Antibody mutations against a BON domain-containing protein

The target is a BON domain-containing protein from Devosia pacifica: MRGGQPEKCISSRERAMRDMVMSAVRSKIARDRLRCDQVIISGRPMLTKYRERILRGEFENISLRRSILIADAVGVQIDLQVAA

The starting antibody Fv, numbered sequentially along each chain: VH: EVQLVESGPALVKPTQTLTLTCSFSGFSLSTSDLIVSWIRQPPGKALEWLALIISVAGLIYITYSSSLKTRLTISKDTSKSQVVLTMTNMDPVDTATYYCARAMSLRPLFDYTFDLWGRGTLVTVSS VL: QPVLTQPPSASGTPGQRVTISCSGSSSFSGYYEASWYQQVPGTAPKLLIYGNNKRPSGVPDRFSGSKSATSASLAISGLQSEDEADYYCAAVDISLDNEAVFGGGTKLTVL

All structures here are modelled, and effects on binding are computed from them rather than measured.

What happens with P to V at heavy position 108 and S to L at light position 95? Heavy P108 rests against target G57 and F59, and light S95 against target A30 and R31. The pair is predicted to weaken binding greatly, so the starting design remains the parent, the design each candidate is made from and compared with. Valine meets target D19 and F59, while leucine only grazes A30. Light D97 also loses its hydrogen bonds to target S27, so a looser light CDR3 may contribute.

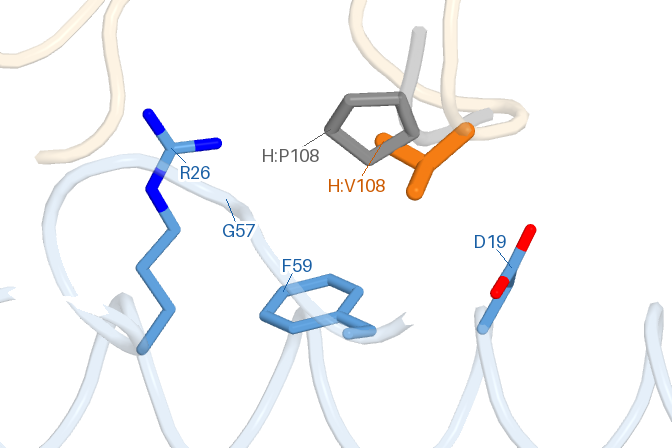
P to V at heavy position 108, with the old side chain gray, the new one orange, and target D19, R26, G57 and F59 blue. Here and below, any dashes link polar atoms that lie close in one sampled model; some don't hold up in repeat predictions, and the text doesn't count them.

How do P to I at heavy position 108 and S to W at light position 95 fare, starting from those same contacts? They are predicted to impair binding. Isoleucine touches target D19, F59 and E60, and tryptophan reaches A30 and L55. Light Y31 loses its packing against target L55 and R56, perhaps crowded by the bulky ring.

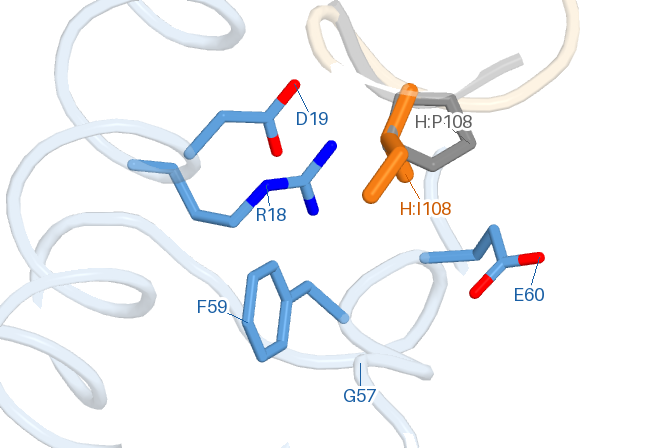
P to I at heavy position 108, with the parent overlaid on the new pose, near target D19, F59 and E60.

What about D to E at heavy position 111 with S to N at light position 95? Heavy D111 forms a salt bridge with target R26, and the serine contacts A30 and R31. This candidate is predicted to weaken binding sharply. Both new residues barely reach those partners. Glutamate keeps the charge but adds a carbon, suggesting that the bridge depends on length too.

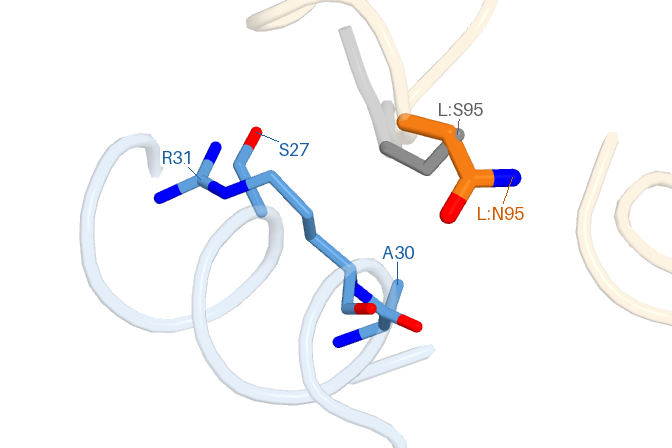
S to N at light position 95, beside target S27, A30 and R31.

What follows from R to K at heavy position 107 and P to S at heavy position 108? In this CDR3 loop, arginine pairs with target E60 and proline contacts G57 and F59. The mutations are predicted to strengthen binding, and this candidate becomes the parent. Lysine hydrogen-bonds to the backbone of target R56, though near the positive R26, and serine keeps F59. Heavy L109 gains packing against target A16 and a backbone hydrogen bond to D19, which heavy F110 now touches too. Removing the rigid proline may let the loop settle.

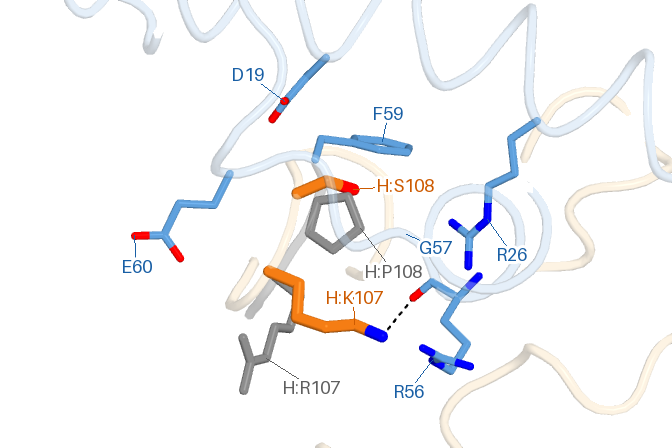
R to K at heavy position 107 and P to S at 108, with target R26, R56, F59 and E60.

How does binding respond to K to R at heavy position 107 and E to D at light position 33? The lysine bonds to the target R56 backbone, while light E33 has no lasting target contact. The combination is predicted to impair binding. Arginine keeps that bond, and light N98 gains one to target S23, so the contacts leave the result unexplained.

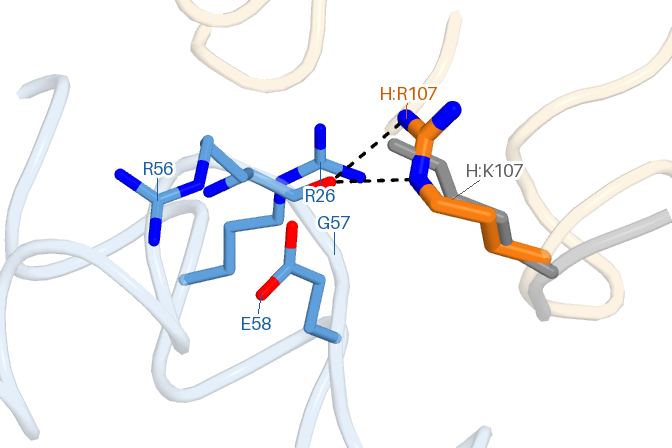
K to R at heavy position 107, near target R26, R56, G57 and E58.

What do L to Y at heavy position 109 and F to L at heavy position 110 do? Heavy L109 contacts target A16 and D19, and heavy F110 spans target D19, M20 and S23. Together the mutations are predicted to impair binding severely. Tyrosine retains only A16 and leucine only S23. Leaving D19 and M20 less covered on this target helix is the likely cost.

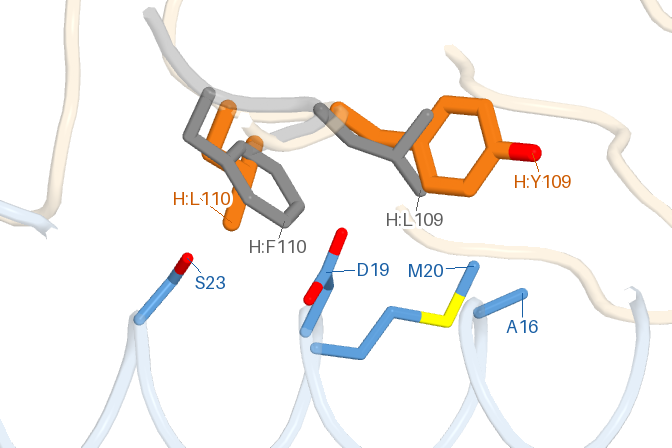
L to Y at heavy position 109 and F to L at 110, with target A16, D19, M20 and S23.

What comes of A to S at heavy position 57 and Y to G at light position 31? The alanine contacts target R13, while the tyrosine hydrogen-bonds to target E52 and lies against E52, L55 and R56. Binding is predicted to weaken greatly. Serine adds a hydrogen bond to target S12, but glycine offers only a backbone bond to R26. Losing the broad aromatic surface probably outweighs these gains.

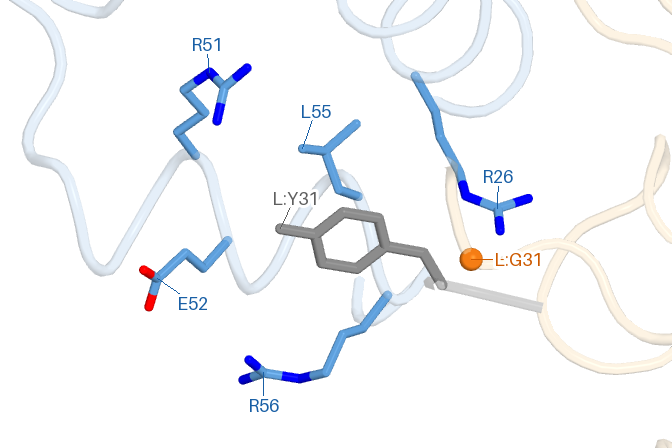
Y to G at light position 31, near target R26, E52, L55 and R56.

How about V to K at heavy position 56 and D to Y at light position 97? The valine skims target A16, and the aspartate makes a salt bridge with target R31. These mutations are predicted to impair binding substantially. Lysine hardly touches target A16 and M20, while tyrosine lies against S27 and R31 without pairing charges. The missing bridge may matter, as may lost contacts at heavy positions 107 to 109.

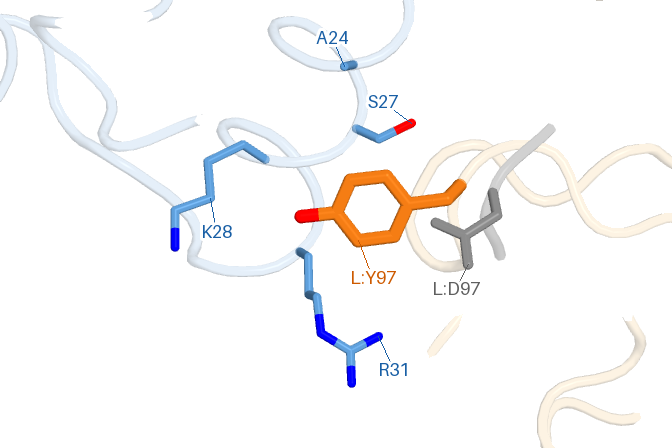
D to Y at light position 97, beside target S27, K28 and R31.

What if L to Y at heavy position 106 accompanies K to R at heavy position 107? The leucine has no stable target contact, and the lysine bonds to the target R56 backbone. This pair is predicted to improve binding and is carried forward. Arginine keeps the bond and adds packing against target G57, while tyrosine remains without a steady partner. Since the same arginine appears in an earlier rejected candidate, its value may depend on context, with tyrosine possibly shaping the loop.

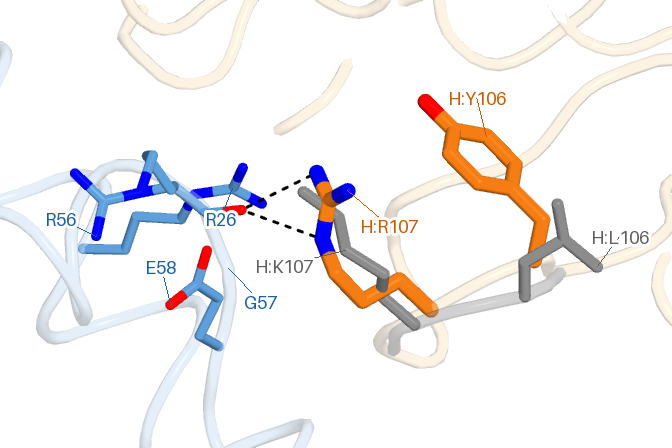
L to Y at heavy position 106 and K to R at 107, with target R26, R56 and G57.

Where do L to Q at heavy position 59 and I to L at light position 94 lead? Heavy L59 nestles among target R13, A16, M17 and M20, and light I94 contacts target R26, S27 and A30. They are predicted to weaken binding. Glutamine loses R13, and the new leucine loses A30. A polar amide may suit the methionine-rich patch poorly, though either mutation could be responsible.

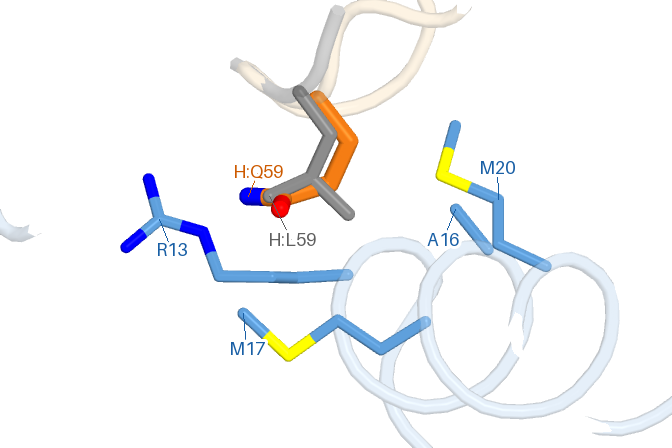
L to Q at heavy position 59, among target R13, A16, M17 and M20.

What is the effect of I to N at heavy position 54 and G to S at heavy position 58? Within CDR2, the isoleucine makes no consistent target contact and the glycine just brushes target R13. The candidate is predicted to impair binding. Serine gains a hydrogen bond to R13, so the contacts offer no explanation. The loop's own shape may suffer.

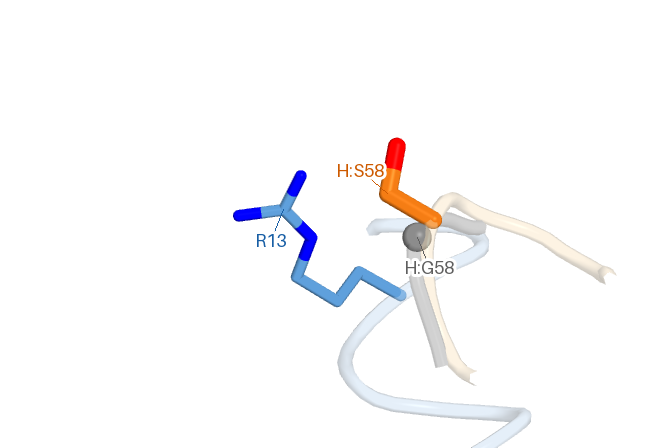
G to S at heavy position 58, beside target R13.

How do A to L at heavy position 57 and L to I at heavy position 59 compare with the parent? The alanine touches target R13, and heavy L59 covers target R13, A16, M17 and M20. Binding is predicted to weaken. The new leucine adds target S12, but isoleucine gives up A16. Branching closer to the backbone may fit this patch less well.

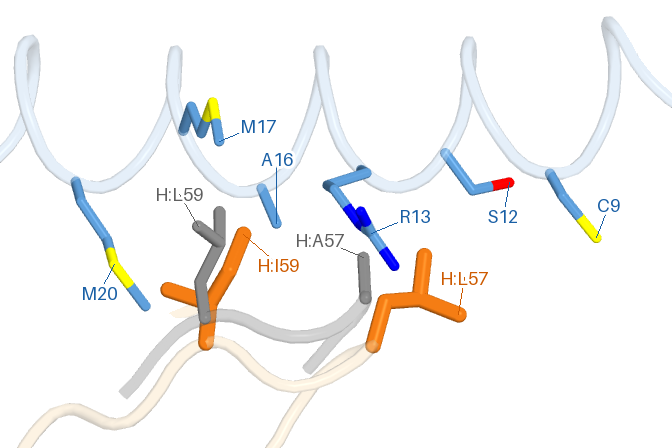
A to L at heavy position 57 and L to I at 59, with target S12, R13, A16, M17 and M20.

What happens with I to L at heavy position 54 and E to D at light position 33? Neither original residue steadily touches the target. The pair is predicted to strengthen binding and forms the new parent. Leucine grazes target M20, aspartate has no lasting partner, and heavy L109 regains target A16. The benefit may be indirect, since that A16 contact also returns in rejected candidates.

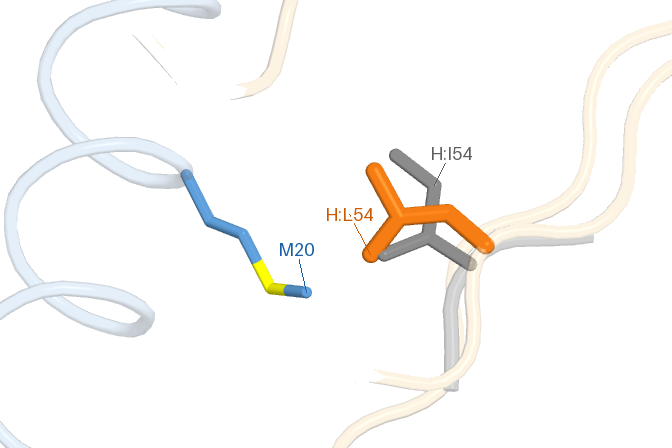
I to L at heavy position 54, near target M20.

What about L to K at heavy position 59 with I to P at light position 94? The leucine contacts target A16, M17 and M20, while the isoleucine touches target R26 and A30 and bonds through its backbone to S27. This candidate is predicted to weaken binding drastically. No reliable bound arrangement emerges, so its contacts are unknown. Plausibly, lysine brings charge to a hydrophobic patch, and proline constrains the backbone and removes its hydrogen-bond donor.

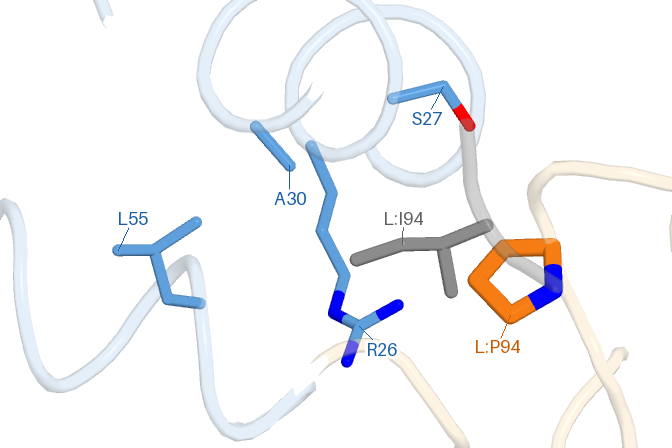
I to P at light position 94, with target R26, S27, A30 and L55.

How do S to P at heavy position 108 and P to A at light position 56 fare? The serine rests against target F59, and light P56 has no regular target contact. They are predicted to impair binding greatly. The new proline touches target G57 and F59, while alanine gains no contact. Heavy R107 loses G57 and heavy L109 its backbone bond to target D19, again suggesting that proline restricts this loop.

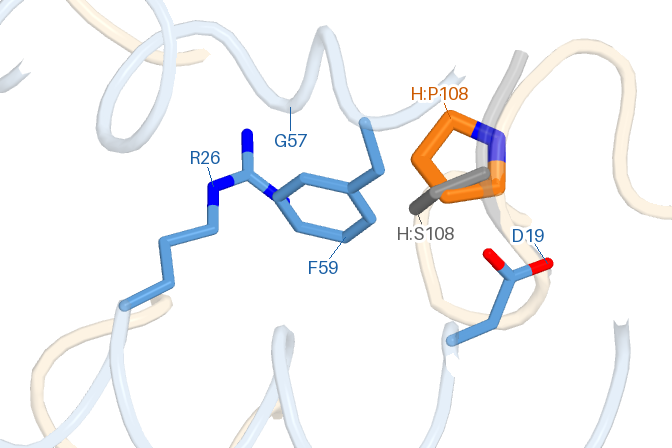
S to P at heavy position 108, near target D19, R26, G57 and F59.

The best design carries I to L at heavy position 54, L to Y at heavy position 106, P to S at heavy position 108 and E to D at light position 33. Together these are predicted to improve binding greatly over the start.

Its sequence is: VH: EVQLVESGPALVKPTQTLTLTCSFSGFSLSTSDLIVSWIRQPPGKALEWLALILSVAGLIYITYSSSLKTRLTISKDTSKSQVVLTMTNMDPVDTATYYCARAMSYRSLFDYTFDLWGRGTLVTVSS VL: QPVLTQPPSASGTPGQRVTISCSGSSSFSGYYDASWYQQVPGTAPKLLIYGNNKRPSGVPDRFSGSKSATSASLAISGLQSEDEADYYCAAVDISLDNEAVFGGGTKLTVL

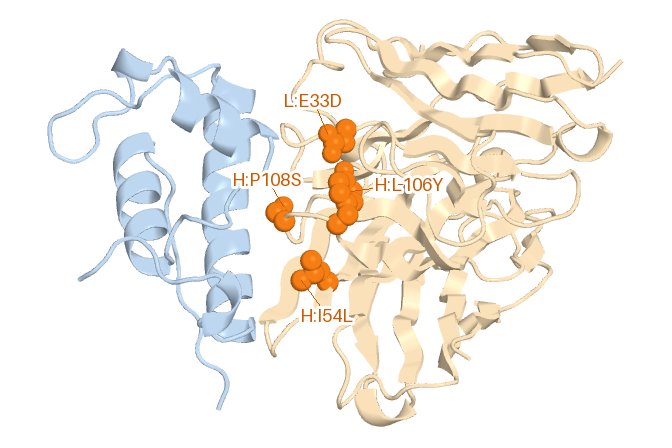
The final complex, with the target pale blue, the binder pale orange and side chains that differ from the start as orange spheres.

For this target, the predictions favor hydrophobic cover along its helix from A16 to S23, supplied by leucines at heavy positions 59 and 109 and phenylalanine at heavy 110. They favor aspartates at heavy 111 and light 97 opposite target R26 and R31, tyrosine at light 31 against target L55, and isoleucine at light 94 against target R26 and A30. Beside target R56 to F59, they prefer a small serine at heavy 108, with arginine at heavy 107 when tyrosine precedes it.

Because the mutations come in pairs, each individual preference is an inference. With that caution, the predictions argue against polar or charged residues at heavy 59, proline or branched hydrophobic residues at heavy 108, larger side chains at light 95, removing the ring of light Y31, and disturbing either aspartate's salt bridge.